# Substitutions in a nanobody designed against a LuxR-type helix-turn-helix protein

The target was an HTH luxR-type domain-containing protein from unclassified Chloroflexota, possibly represented by a single domain.

Target sequence: MGGVRGGATANGLFSAREAEIVELIALGFEDKQIAVHLGISRRTVRTHLERLFSDLEVHSRAAAVALWMTAGRP

Starting nanobody, numbered sequentially rather than by an antibody scheme: QVQLVESGGGLVQAGGSLKVSCAASGRTSDFYLFAWFRQAPGKEREFVSGITRSGNKFYADSVKGRFTISRDNTKNTVSLQMDSLKPEDTAVYYCAAYQIYPDSNDPGYLSYYWGQGTQVTVSS

All structures and binding outcomes were predicted from models of the complex, and none was measured.

## 1. L110Y

With L110Y, predicted association with the target deteriorated relative to the reference (the best design so far, initially the starting nanobody). L110, in CDR3, had rested against target helix residues A66 and L67. The mutant could not be placed reliably, perhaps because tyrosine was too bulky for this spot.

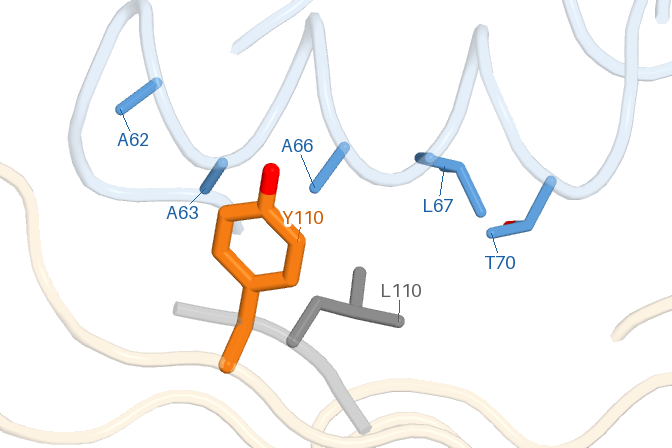
L110Y near target A66, L67 and T70, with the old side chain gray, the new one orange and target residues blue. The close-ups each come from a single predicted structure, whose polar contacts are dashed; only those that persist from model to model count as bonds in the text.

## 2. N56K, F58I, L110M

Predicted binding went down with N56K, F58I and L110M. In CDR2, N56 had hydrogen-bonded to target E57 and the D55 backbone, while F58 lay against target L13, D55 and L56. The mutant's binding mode was uncertain. Losing the amide or the aromatic ring could have mattered, as could the methionine in CDR3.

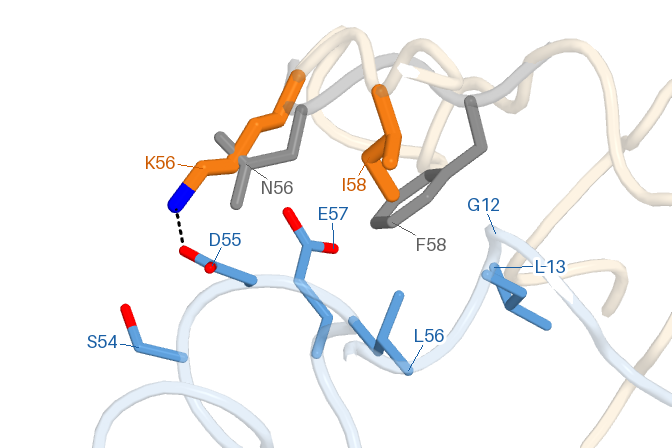
F58I and N56K beside target L13, D55, L56 and E57.

## 3. Y98T

When the binder took on Y98T, its modelled engagement was severely impaired. Y98, in CDR3, had packed against target L67, and no dependable complex emerged without it. Threonine was probably too short to cover that hydrophobic surface.

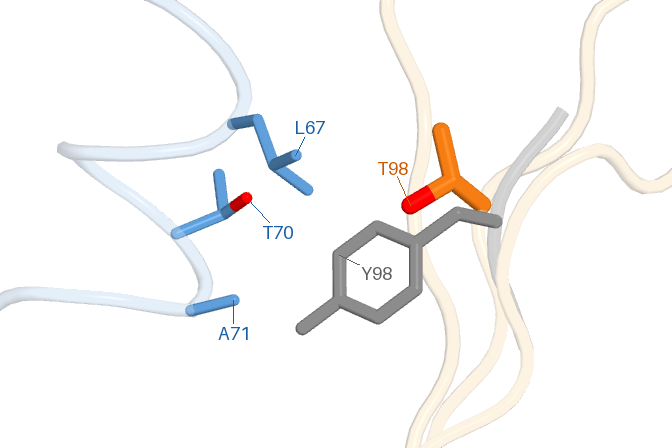
Y98T near target L67, T70 and A71, with the mutant laid onto the earlier design's pose.

## 4. L110V

Introducing L110V improved predicted binding, and this mutant became the reference. Valine kept the contact with target A66 but gave up L67. Elsewhere, binder L33 reached target L13, F37 reached target G72, and F47 exchanged packing on target N11 for a backbone hydrogen bond with T9. Given the result with tyrosine, a smaller side chain may have let the binder settle more closely.

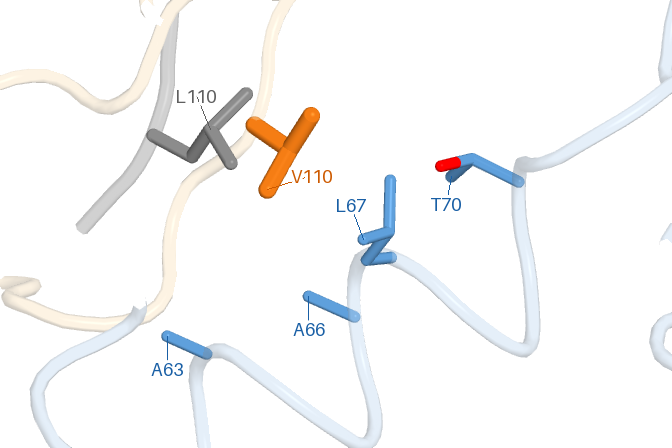
L110V beside target A63, A66, L67 and T70.

## 5. N105P

In silico, the affinity of the N105P mutant declined relative to the reference. Neither residue at this CDR3 position touched the target consistently, so the contacts did not explain the result.

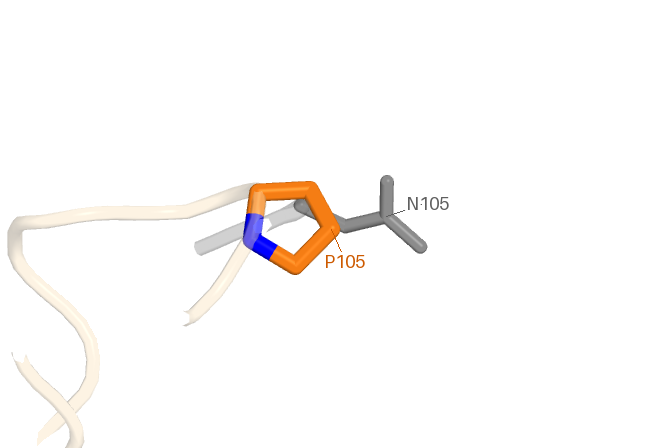
N105P, with no target residue close enough to be drawn.

## 6. Y98K, G108S, Y112H

With Y98K, G108S and Y112H, all in CDR3, modelled association deteriorated sharply. Y98 had covered target L67 and A71, G108 had grazed target A62, A63 and A66, and Y112 had leaned on target T70. The mutant found no convincing orientation. A charge replacing the ring at 98 was a plausible cause, although it was not isolated.

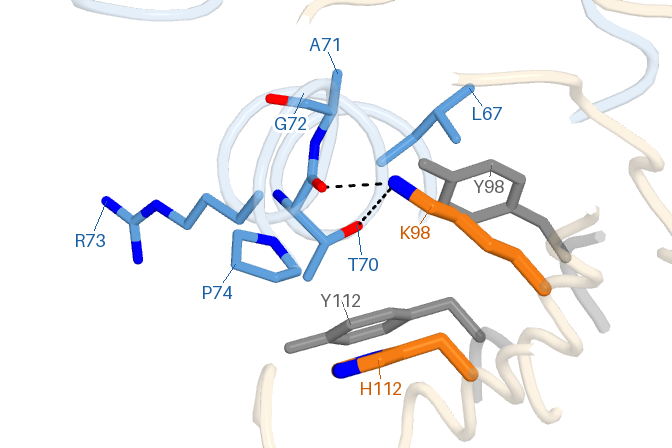
Y98K and Y112H near target L67, T70, A71 and R73.

## 7. S54I, Y98F, Y112F

Computed binding fell with S54I, Y98F and Y112F. In CDR2, I54 kept a backbone hydrogen bond to target E57, but packing replaced the bond made by the serine hydroxyl. F98 still covered target L67 and A71 and added T70, which F112 also touched. The contacts that L33, F37 and F47 had gained with L110V disappeared. Each substitution removed a hydroxyl, and which loss mattered was unresolved.

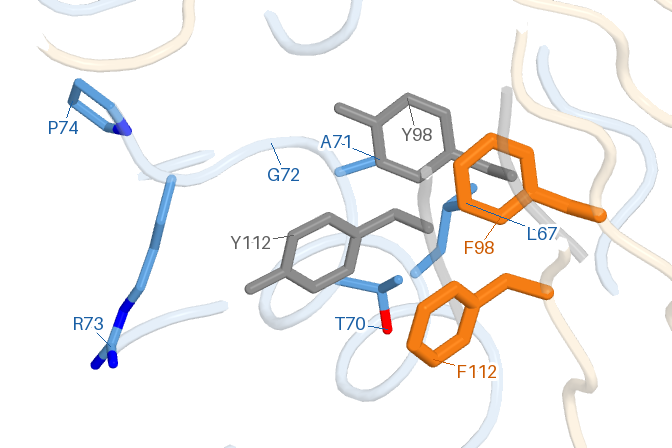
Y98F and Y112F beside target L67, T70, A71 and R73.

## 8. R53Y, Y59N, Y98L

Once the binder carried R53Y, Y59N and Y98L, its predicted engagement was greatly impaired, and its position on the target became uncertain. CDR2 residues R53 and Y59 had only brushed target E57 and G12, respectively. Suspicion therefore fell on position 98, where leucine, though hydrophobic, lacked the reach and flat face of the ring that had covered target L67 and A71.

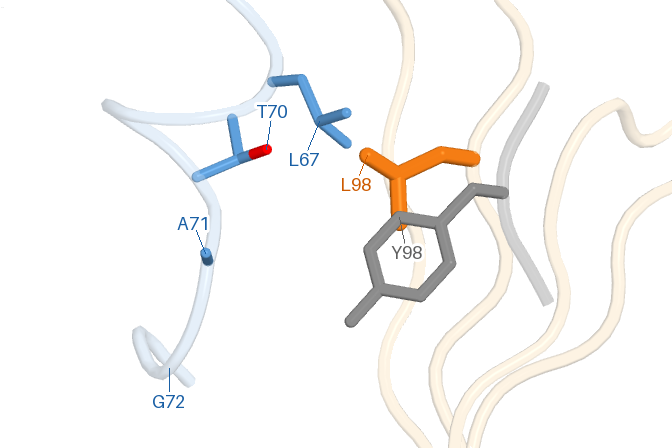
Y98L near target L67, T70, A71 and G72.

## 9. T52E, S54W, Y59L

Introducing T52E, S54W and Y59L into CDR2 brought a steep decline in predicted binding. Binder T52 and S54 had both hydrogen-bonded to target E57, whereas Y59 had been peripheral. No trustworthy pose was obtained. Glutamate may have repelled target E57 and tryptophan may have crowded it, but their effects were not separated.

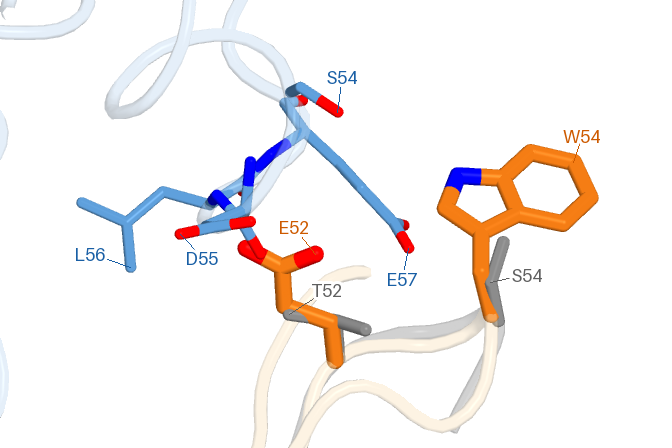
T52E and S54W near target D55, L56 and E57, with the mutant laid onto the earlier design's pose.

## 10. L33W, F58E, Y98Q

The computed affinity of the L33W, F58E and Y98Q mutant dropped far below that of the reference, and the complex was poorly defined. L33, in CDR1, had bridged target L13 and L67, F58 had covered target L13, D55 and L56, and Y98 had lain on target L67 and A71. Added bulk at 33, an acid near target D55 and loss of the ring at 98 were all possible causes.

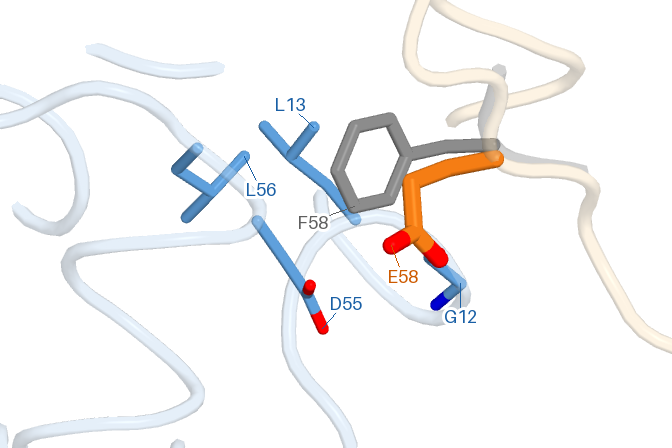
F58E near target L13, D55 and L56, with the mutant laid onto the earlier design's pose.

## 11. P102D

With P102D, predicted association improved, and the substitution was carried into the reference. The CDR3 proline had made no lasting contact. Aspartate hydrogen-bonded to the backbone of target H59 and S60 and to the S60 side chain, and packed against target H59 and A63. A carboxylate suits such hydrogen-bond donors just ahead of a helix. This apparently outweighed the lost packing of binder L33 on target L67 and binder T52 on target L56.

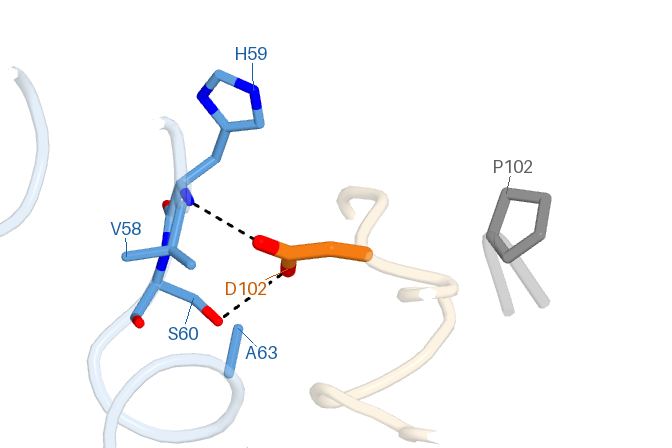
P102D beside target H59, S60 and A63, with the old binder laid onto the new pose.

## 12. Y32H, S104N, G108A

Modelled binding went up with Y32H, S104N and G108A, and all three joined the reference. In CDR1, H32 retained the tyrosine's hydrogen bond to the target L56 backbone and its packing on E57, but no longer packed on L56 or L67. A108 rested on target A62 and A63, which glycine had only skimmed, while position 104 stayed out of steady contact.

In CDR2, T52 regained target L56, and binder S54 and N56 made backbone-mediated hydrogen bonds to target E57 and S54, respectively. D102 lost its packing on target H59. The added methyl at 108 may have filled a small gap, but no substitution could be credited alone.

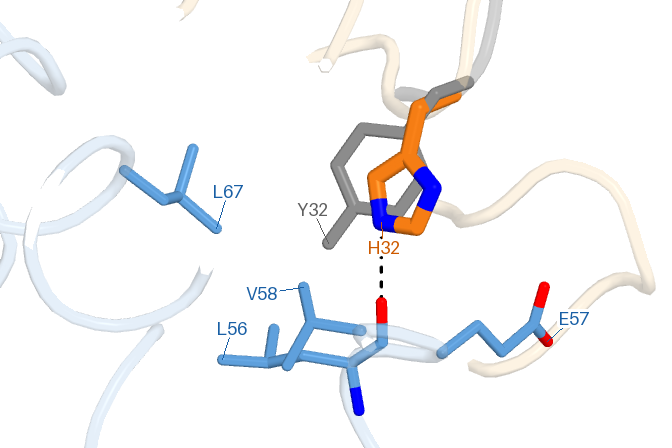
Y32H beside target L56, E57, V58 and L67.

## 13. Y98V

When the binder took on Y98V, its expected engagement was heavily impaired. Y98 had packed on target L67 and A71 and hydrogen-bonded to the G72 backbone, whereas valine scarcely reached L67. Binder V110 lost target T70, and Y112 and W114 lost hydrogen bonds to the backbone of target P74 and R73, respectively, although Y112 gained one to target T70. The tyrosine thus seemed to support neighboring contacts with the target's C-terminus.

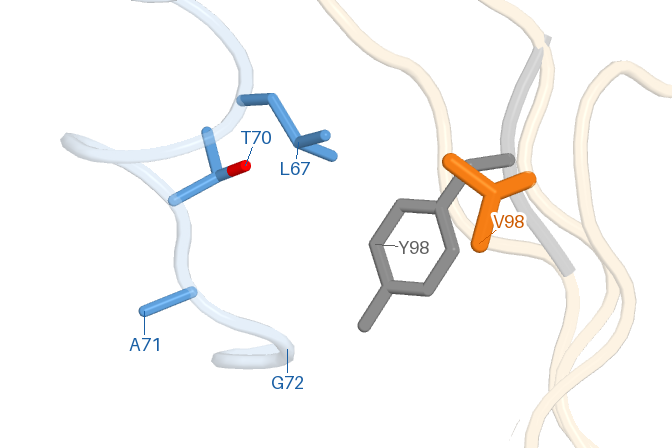
Y98V near target L67, A71 and G72.

## 14. R53Q

Introducing R53Q produced no appreciable shift in predicted binding, and the reference was kept. Both side chains made only glancing contact with target E57, suggesting that the arginine's charge contributed little.

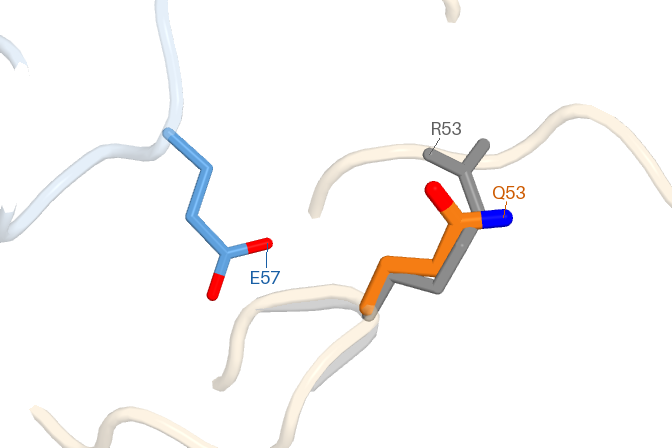
R53Q beside target E57.

## 15. F58H, N105P, P107E

In silico, the F58H, N105P and P107E mutant was about on par with the reference in affinity, and it was not adopted. H58 preserved the ring packing on target L13, D55 and L56 and added a hydrogen bond to the D55 backbone. In CDR3, P105 now brushed target S60 and A62, and E107 brushed A62. Binder I100 reached target L67, and D102 switched its hydrogen bond from target S60 to H59. Since N105P had been unfavorable in an earlier reference, gains and losses may have cancelled.

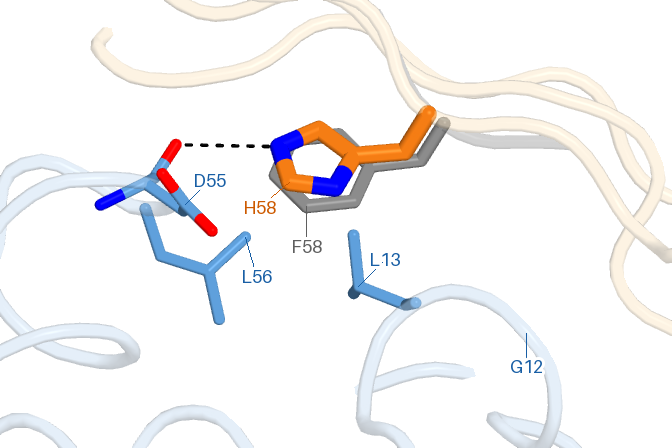
F58H beside target L13, D55 and L56.

## 16. L33T, T52K, Y109A

With L33T, T52K and Y109A, predicted association deteriorated greatly and the binder shifted position. T33 kept target L13 but lost L67. K52 abandoned target L56 and E57, instead packing on D55 and forming a salt bridge with E18. Position 109 remained marginal.

Binder R53 gained a salt bridge with target E57, and A35 and F37 found new packing, but F47 lost target L13, F37 lost target G72 and binder S54 lost its backbone bond to target E57. The new contacts apparently could not replace the original fit.

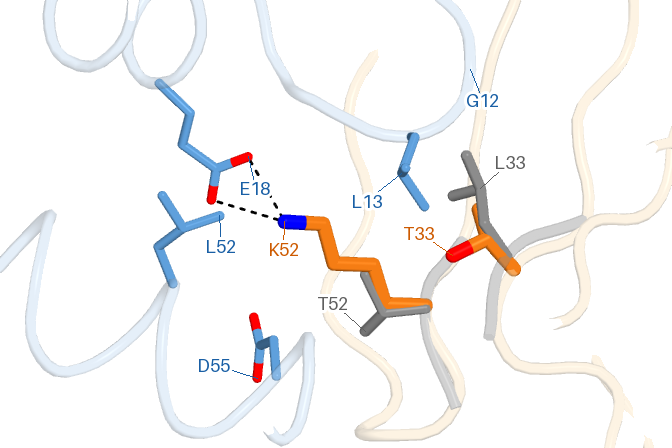
T52K and L33T near target L13, E18 and D55, with the old binder laid onto the new pose.

## 17. D106Y

Predicted binding stayed about level with D106Y, and the reference was retained. Neither side chain at this CDR3 position engaged the target steadily, consistent with tolerance of very different chemistry.

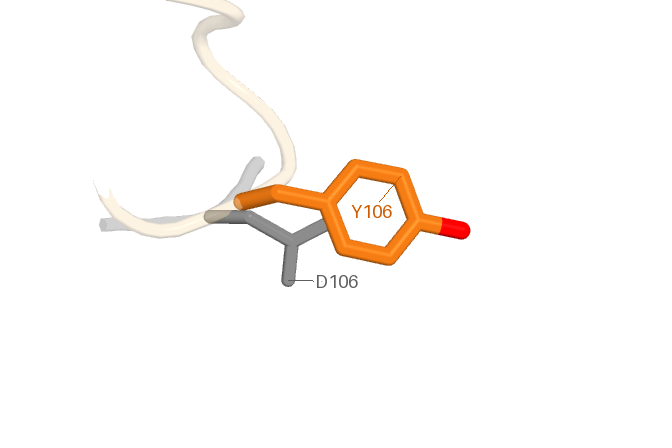
D106Y, with no target residue close enough to be drawn.

## Final design and target preferences

The best design was mutant 12, carrying Y32H, P102D, S104N, G108A and L110V. It was predicted to bind far better than the starting nanobody, through a confidently modelled interface.

Final sequence: QVQLVESGGGLVQAGGSLKVSCAASGRTSDFHLFAWFRQAPGKEREFVSGITRSGNKFYADSVKGRFTISRDNTKNTVSLQMDSLKPEDTAVYYCAAYQIYDDNNDPAYVSYYWGQGTQVTVSS

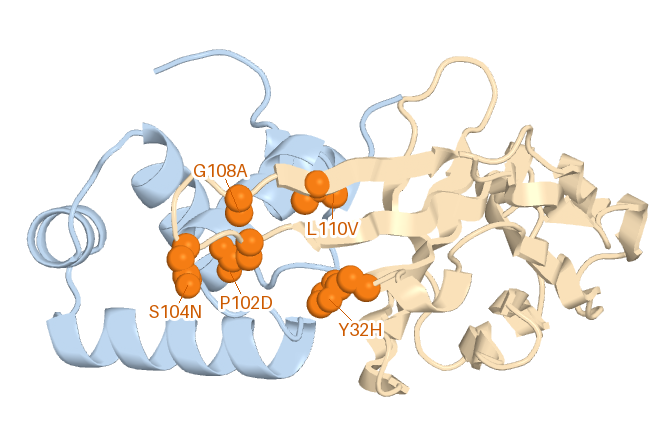
The final complex, with the target pale blue, the binder pale orange and side chains differing from the start as orange spheres.

Along the target helix from A62 to T70, the predictions favored tyrosine at binder position 98, covering L67 and A71, and compact nonpolar residues at 110 and possibly 108. Binder Y112 and framework W114 held the target's C-terminal tail, while aspartate at 102 suited target S60.

Around target E57, the favored design kept small polar side chains at binder 52, 54 and 56, with H32 alongside. Target L13 was covered by binder L33, framework F47 and a ring at 58, where histidine appeared tolerable. Positions 53 and 106 accepted the single substitutions tried.

The predictions argued most clearly against a small side chain at 98, and also against tyrosine at 110 and proline alone at 105. Combined substitutions suggested avoiding any other nonaromatic residue at 98, charge at 52, bulk at 54 and an acid at 58.